Researcher: The target is an acylphosphatase from the Terrabacteria group, with this sequence: MKRYYGIVSGRVQGVGFRYFCQYNALRLDLTGSVKNLSNGNVEFYIQGDESKILIFLDRIQRGDGRFIQVEDYQIKEMDPVLNEKGFGYY

The starting binder is an antibody Fv: VH: EVQLVQSGAEVKKPGASVKVSCKASGYTFLGFAIHWVRQAPGQGLEWIGGIFPLGDYTFYRRKFQGRVTMTADTSTSTVYMELSSLRSEDTAVYYCARDKDENTEYLLYWGQGTLVTVSS VL: DVQVTQSPSSLSASVGDRVTITCRSSQSLLVSDGKNKLSWYLHKPGKAPQLLIYEASSRASGVPDRFSGSGSGTDFTLTISSLQPEDFATYYCQQDWSVLLTFGQGTKVEIK

Here is the predicted structure of the unmutated complex.
Amino acid sequence: MKRYYGIVSGRVQGVGFRYFCQYNALRLDLTGSVKNLSNGNVEFYIQGDESKILIFLDRIQRGDGRFIQVEDYQIKEMDPVLNEKGFGYY
Amino acid sequence: EVQLVQSGAEVKKPGASVKVSCKASGYTFLGFAIHWVRQAPGQGLEWIGGIFPLGDYTFYRRKFQGRVTMTADTSTSTVYMELSSLRSEDTAVYYCARDKDENTEYLLYWGQGTLVTVSS
Amino acid sequence: DVQVTQSPSSLSASVGDRVTITCRSSQSLLVSDGKNKLSWYLHKPGKAPQLLIYEASSRASGVPDRFSGSGSGTDFTLTISSLQPEDFATYYCQQDWSVLLTFGQGTKVEIK
């Protein structure tokens, strides 16, 4: 059980990025959340099995190959939280 | 003016499939998710799933995983919901709906509903 | 999944009555922006559902002032201050904290 905090920049707002995050997190049985920031960046939390988190992070940085273009990202490991259910966005 | 116009009523036999359309107008089609909600006779509202057309991201209620497919046709601004392996308990009015804002899923705009009847 | 549960399942009331319906979530719907990811709908047979309240307390455009929403976190209330003939319907709460939406089971408001 691992948890990561991330910030991504690039063409990541208004292009379905939060839906992309939810789509991948749900299919990988990961919990967490994703939020648009006022500076145009997106922040996320991702928690679960580390091998699945690595798949999620690889997909995030690659984008969808069409509309989402991640230009930079910063990732920080943090302590897991108890009883997190689902993947939220806001 | 945002409008969602659905295809007409369907009568199906158990085991068949149904495909309901929802044609959108009055907004930027790719920018908003479309959700499908049904109501069976004597039952409450039940969310089936949704699709975000920009990227074709689909989300399904677990009980419908494997039986439902949602697709979007950008050229016609139309979303489709296909439900397979129909049973009598799938008899319901099916609605498509769009959220009020791109950051939320509180459903402001609704189609007129499509009655799907499953009977032997 | 995030679950929402309504109470009561049905009620009988007269025109002019104050009606209160509650909705409880299995987890907090309050997000860091201070918004609650909960909405209320009115539904009549043969009609599409109608959004009444969004973000727990904001009335949708065209919704009469007699409808109000309150609450935060896990406990929410829809209040109809003076029931009108057109308000006899079934009411639903719905969470959108997750894209996997859920509706409450509904509260049927019937004429006494």

Where is the site?

Modeller: On the target, it spans a helix running through Arg18, Tyr19 and Arg27, nearby loops and strands, and the C-terminal stretch from Asn83 to Tyr90. Binder residues carry a VH or VL label, and numbering is sequential along each chain. Every structure and every gain or loss described here is a computational estimate, not a measurement.

Researcher: Does VH D99Q reduce the binder's affinity for the target?

Modeller: No, predicted affinity increases. In CDR-H3, VH Asp99 only grazes target Tyr19, whereas glutamine hydrogen-bonds to target Tyr19 and Tyr89. The longer, neutral side chain probably reaches these tyrosines more easily. Nearby, target Arg18 gains a backbone hydrogen bond from VH Glu102 and loses its packing with VH Asn103. The edit is kept.

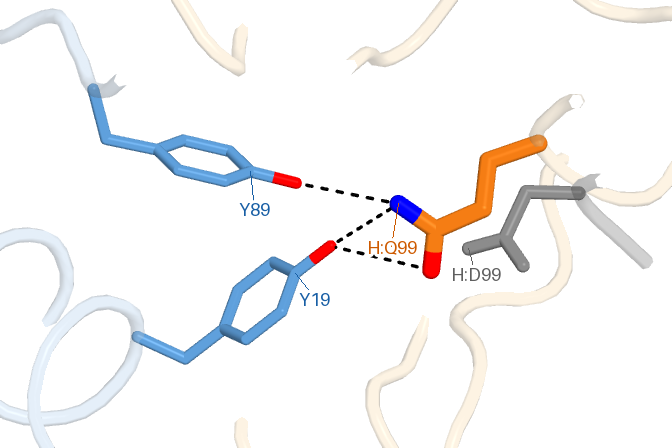
VH D99Q beside target Tyr19 and Tyr89, with the old side chain gray, the new one orange and target residues blue. Throughout, dashed lines are the polar contacts of just the one model drawn; only those that persist from model to model count as bonds in the text.

Researcher: How does adding VH E105L compare with the best design so far?

Modeller: It outperforms that design in the predictions. Leucine preserves this CDR-H3 position's packing against target Tyr19 and Tyr89 but gives up glutamate's hydrogen bonds to them, and VH Gln99 loses its bond to target Tyr89. Burying a charge is costly, so a nonpolar side chain may be worth those losses. This edit also carries forward.

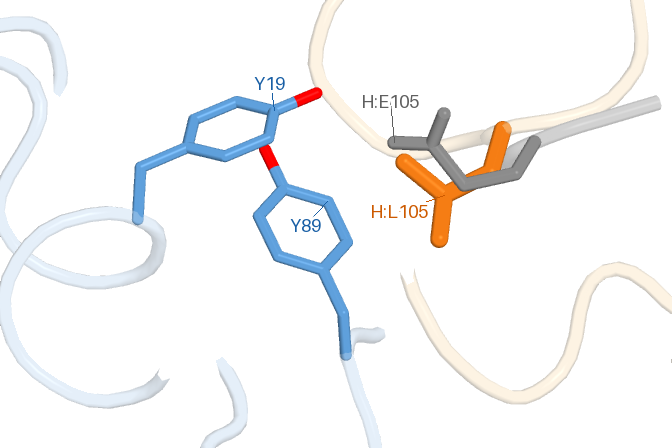
VH E105L with target Tyr19 and Tyr89.

Researcher: Do VH D56E and Y57F together reduce affinity?

Modeller: No, they are predicted to raise it. In CDR-H2, VH Phe57 lies against target Tyr19, Phe20 and Tyr23 as the tyrosine does, without the hydrogen bond to target Asp64. VH position 56 stays marginal, brushing target Tyr23 instead of Arg66. Elsewhere, VL Val99 gains backbone pairing with target Phe87 and packing against Tyr89, and VL Val2 meets target Lys85, while VH Phe59 and Leu105 shed some helix contacts. Neither edit can be credited alone, and both are kept.

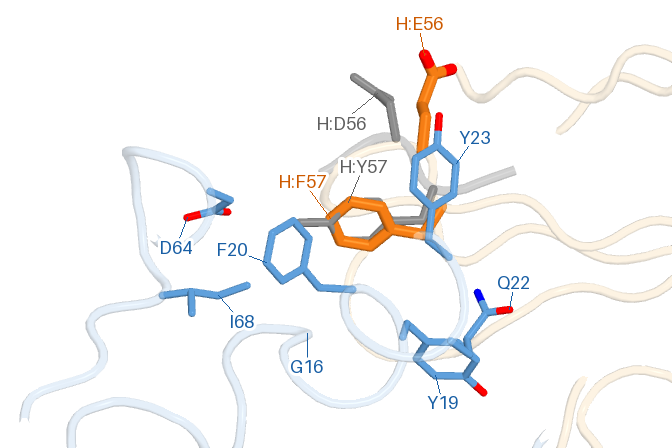
VH Y57F and D56E with target residues including Tyr19, Phe20, Tyr23 and Asp64.

Researcher: In which direction does VH F52L push binding?

Modeller: Downward, in the model. VH Phe52 in CDR-H2 covers target Gly16 and Tyr19, but leucine reaches only the tyrosine. Glycine leaves the backbone exposed, and a flat ring probably covers it better. VL Val99 also loses its contacts with target Phe87 and Tyr89. Phenylalanine stays.

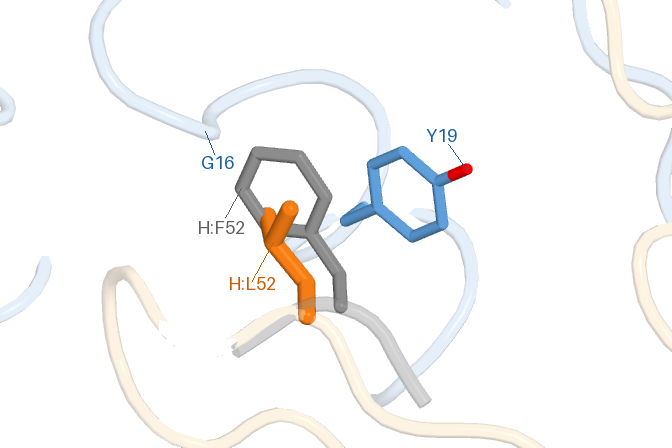
VH F52L with target Gly16 and Tyr19.

Researcher: Does VH F52V reduce affinity?

Modeller: Yes, computed affinity falls sharply. Valine likewise keeps target Tyr19 and misses Gly16, and the same VL Val99 contacts disappear. Being shorter than leucine, it may leave a larger gap, though the contacts alone don't explain the steeper fall. The edit is dropped.

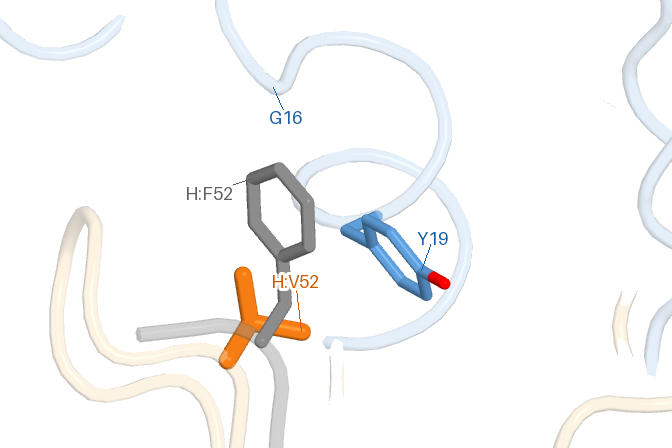
VH F52V with target Gly16 and Tyr19.

Researcher: How does the VH F59D variant compare with the best design so far?

Modeller: Its predicted affinity falls short. VH Phe59 in CDR-H2 rests against target Tyr19 and Gln22. Aspartate instead hydrogen-bonds to target Gln22 and forms a salt bridge with Arg27, while VH Gln99 loses its bond to target Tyr19. The new polar contacts, which compete with water, apparently cannot replace the ring's packing, so the ring stays.

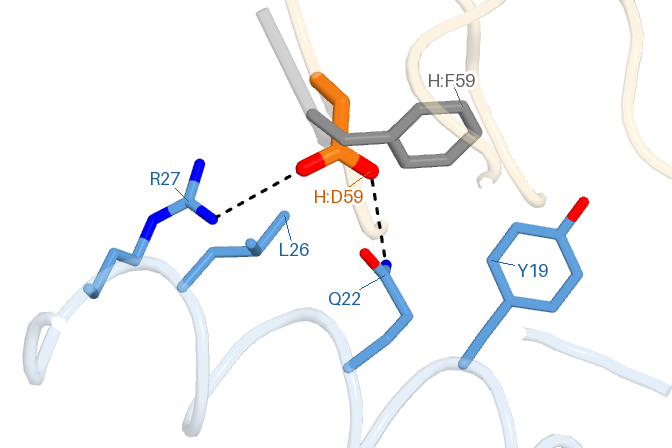
VH F59D with target Tyr19, Gln22, Leu26 and Arg27.

Researcher: Does VH E102G with VL W97P reduce affinity?

Modeller: Yes, the predicted reduction is large. Beforehand, the VH Glu102 backbone hydrogen-bonds to target Arg18 and Tyr89, while VL Trp97 in CDR-L3 lies along target Glu84, Phe87 and Gly88 and pairs its backbone with Tyr89. The variant cannot be placed reliably, so its contacts are unknown. Glycine may loosen CDR-H3, and proline removes an aromatic surface and a backbone NH, but either edit could be responsible. Neither is kept.

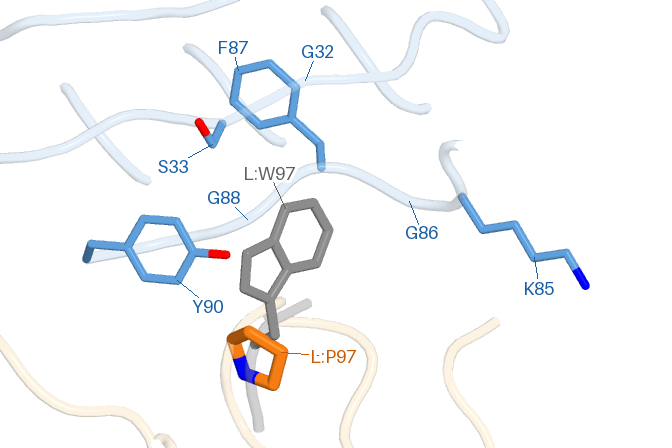
VL W97P with target residues including Gly86, Phe87 and Gly88.

Researcher: Which way does VL W97Y alone push binding?

Modeller: Steeply downward, by prediction. Tyrosine keeps the backbone pairing, packs against target Gly86, Phe87 and Gly88, and adds hydrogen bonds to the backbone of target Gly32 and Gly88. However, contact with target Glu84 goes, and VL Val99 loses its hold on target Phe87 and Tyr89. Tryptophan's broader ring may seat the whole loop better, and it is retained.

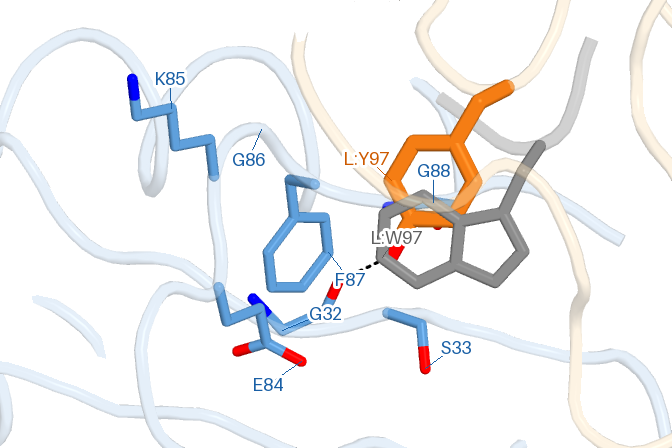
VL W97Y with target residues including Gly32, Glu84, Phe87 and Gly88.

Researcher: Do VH F52W and L105Y reduce affinity?

Modeller: Yes, modelled affinity decreases greatly. VH Phe52 fits against target Gly16 and Tyr19, and VH Leu105 against target Tyr89, but no trustworthy arrangement emerges for their replacements. Both are bulkier, so crowding at either position is plausible. The pair is discarded.

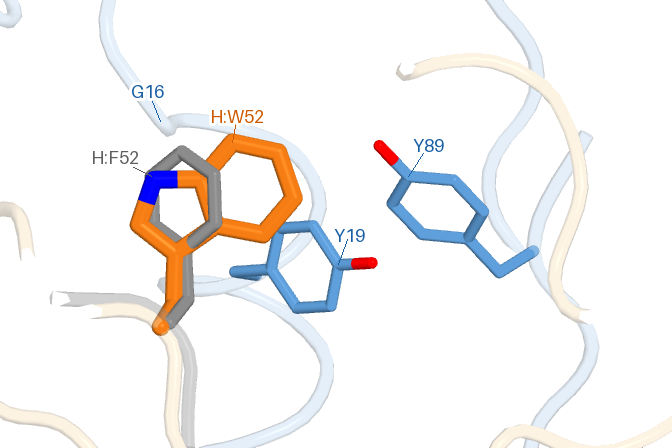
VH F52W, with the variant laid onto the earlier design's pose, beside target Gly16, Tyr19 and Tyr89.

Researcher: How does the variant with VL S32Y and V99P compare with the best design so far?

Modeller: It is predicted to fall far short. In CDR-L1, tyrosine replaces the hydrogen bond from VL Ser32 to target Lys35 with packing. In CDR-L3, proline keeps valine's contacts with target Gln22 and Tyr89 but loses the backbone bond to Phe87, consistent with its missing NH. Either lost bond could matter, and neither edit is adopted.

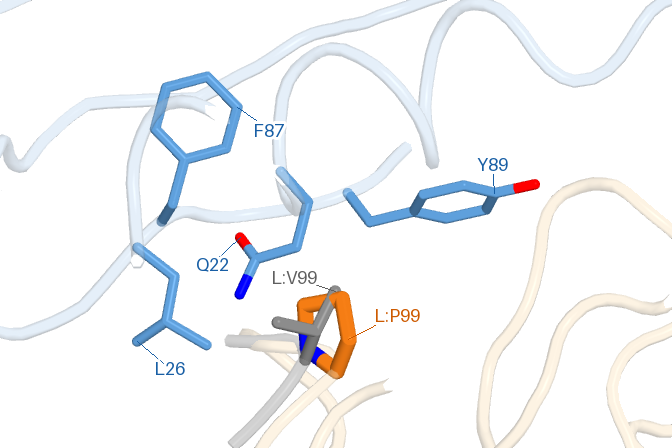
VL V99P with target Gln22, Leu26, Phe87 and Tyr89.

Researcher: Does VH T58I with VL V31P reduce affinity?

Modeller: Yes, it lowers the computed affinity. VH Thr58 in CDR-H2 hydrogen-bonds to target Arg27 through backbone and side chain, whereas isoleucine only skims target Tyr23 and Arg27. VL Pro31 in CDR-L1 meets target Tyr90 as valine does, but CDR-L3 loses packing and hydrogen bonds at target Phe87. The cost could arise on either chain, and both edits are left out.

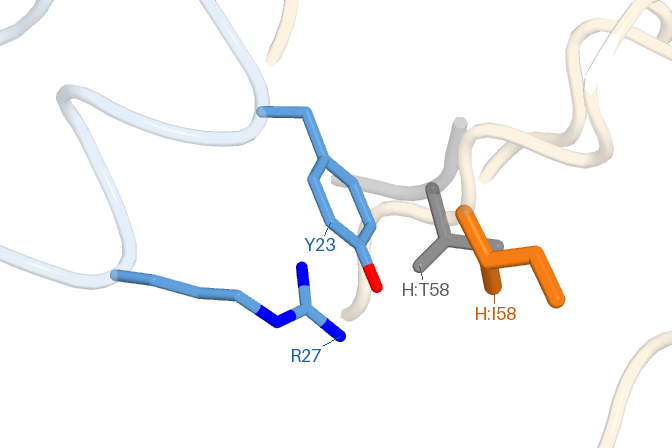
VH T58I with target Tyr23 and Arg27.

Researcher: In which direction do VL K37W and S98A push binding?

Modeller: Far downward, in the model. VL Lys37 in CDR-L1 lies against target Tyr90, and VL Ser98 in CDR-L3 touches target Gly86 and hydrogen-bonds to the Phe87 backbone. The variant's placement is too uncertain to read contacts from. Tryptophan may be too bulky, and alanine lacks serine's hydroxyl, but their effects can't be separated. Neither carries forward.

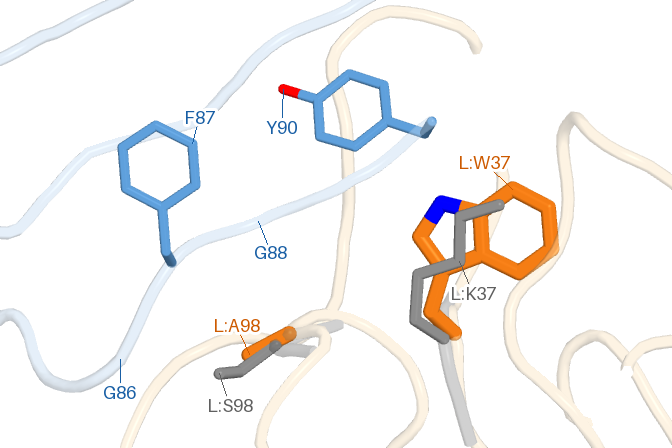
VL S98A and K37W, laid onto the earlier design's pose, with target Gly86, Phe87, Gly88 and Tyr90.

Researcher: Do VH T58D and F59V reduce affinity?

Modeller: Yes, expected affinity drops a long way. VH Asp58 keeps the backbone bond to target Arg27 and swaps threonine's side-chain bond for a salt bridge. VH Val59 touches target Leu26 instead of Tyr19 and Gln22, and VL Ser32 and Ser98 lose their hydrogen bonds to the target. As with VH F59D, a salt bridge seems not to offset losing the ring, although the aspartate could itself be harmful. Both edits are dropped.

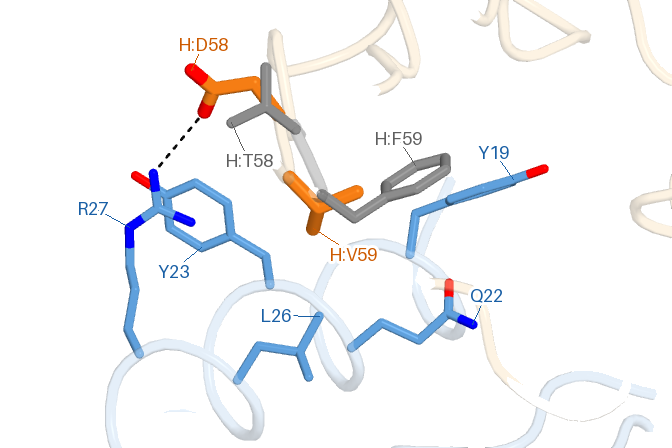
VH T58D and F59V with target Tyr19, Gln22, Tyr23, Leu26 and Arg27.

Researcher: How does the VH N103Q variant compare with the best design so far?

Modeller: It falls far below it in predicted affinity. Asparagine and glutamine at this CDR-H3 position each hydrogen-bond to target Arg18, so the local contacts don't explain the result. VL Val99 loses its contacts with target Phe87 and Tyr89, which may reflect a shift in the binder's seating. Asparagine stays.

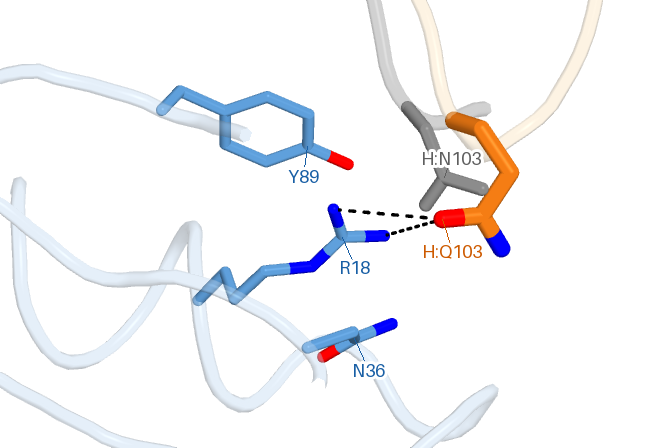
VH N103Q with target Arg18, Asn36 and Tyr89.

Researcher: Does VH N103P with VL D33G reduce affinity?

Modeller: Yes, it is predicted to reduce it severely. Proline trades the hydrogen bond to target Arg18 for packing against Tyr90. Neighbouring VH Glu102 gains a salt bridge to target Arg18 but loses its backbone bonds to that residue and target Tyr89. In CDR-L1, glycine gives up the faint contact of VL Asp33 with target Lys35. Proline may reshape CDR-H3, though the glycine could contribute too. Neither is kept.

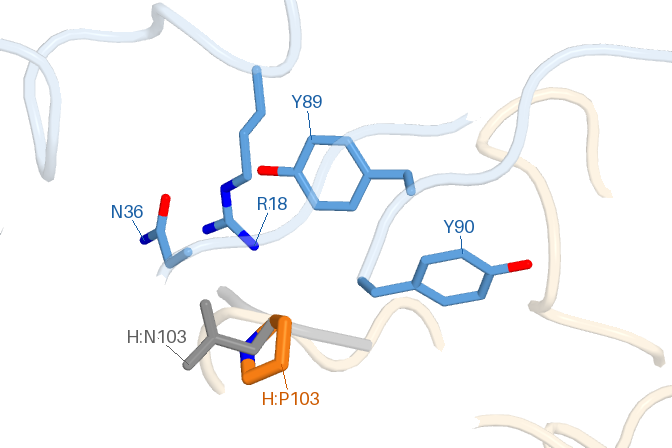
VH N103P with target Arg18, Asn36, Tyr89 and Tyr90.

Researcher: Which design is best overall?

Modeller: The one carrying VH D56E, Y57F, D99Q and E105L. It is predicted to bind far better than the start, with a confidently modelled interface. Its sequence is: VH: EVQLVQSGAEVKKPGASVKVSCKASGYTFLGFAIHWVRQAPGQGLEWIGGIFPLGEFTFYRRKFQGRVTMTADTSTSTVYMELSSLRSEDTAVYYCARQKDENTLYLLYWGQGTLVTVSS VL: DVQVTQSPSSLSASVGDRVTITCRSSQSLLVSDGKNKLSWYLHKPGKAPQLLIYEASSRASGVPDRFSGSGSGTDFTLTISSLQPEDFATYYCQQDWSVLLTFGQGTKVEIK

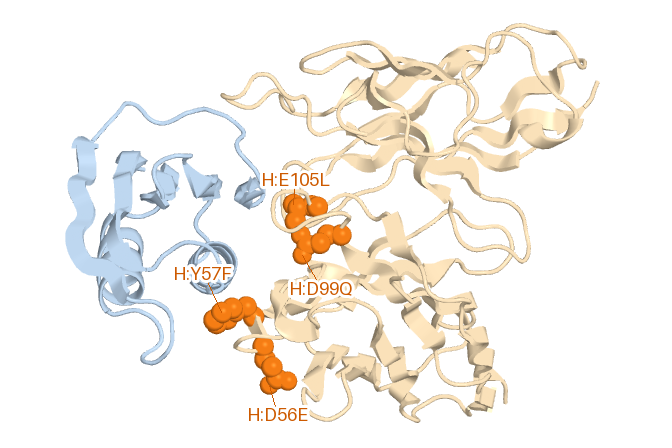
The final complex, with the target pale blue, the binder pale orange and side chains that differ from the start as orange spheres.

Researcher: What does this target want from a binder?

Modeller: Along the target helix, the predictions favor aromatic packing from VH Phe52, Phe57 and Phe59 around target Tyr19, with VH Thr58 hydrogen-bonding to target Arg27. Near target Tyr19 and Tyr89, they favor neutral residues over acidic ones: glutamine for hydrogen bonding at VH 99 and leucine for packing at VH 105. Beside target Arg18, they prefer the short amide of VH Asn103.

At the target's C-terminal stretch, they favor the broad ring of VL Trp97 and a CDR-L3 that hydrogen-bonds to the target backbone through VL Trp97, Ser98 and Val99. Support for VH Phe57 and Thr58 and for VL Ser98 and Val99 rests on contacts and paired edits, so it is less direct.

The predictions argue against smaller aliphatic residues at VH 52, trading the VH 59 ring for a charge, and even conservative swaps at VL 97 or VH 103. Pairs that introduce proline into contact loops or tryptophan at VH 52 or VL 37 also fare poorly. An added hydrogen bond or salt bridge appears to help little when existing packing and backbone pairing are lost with it.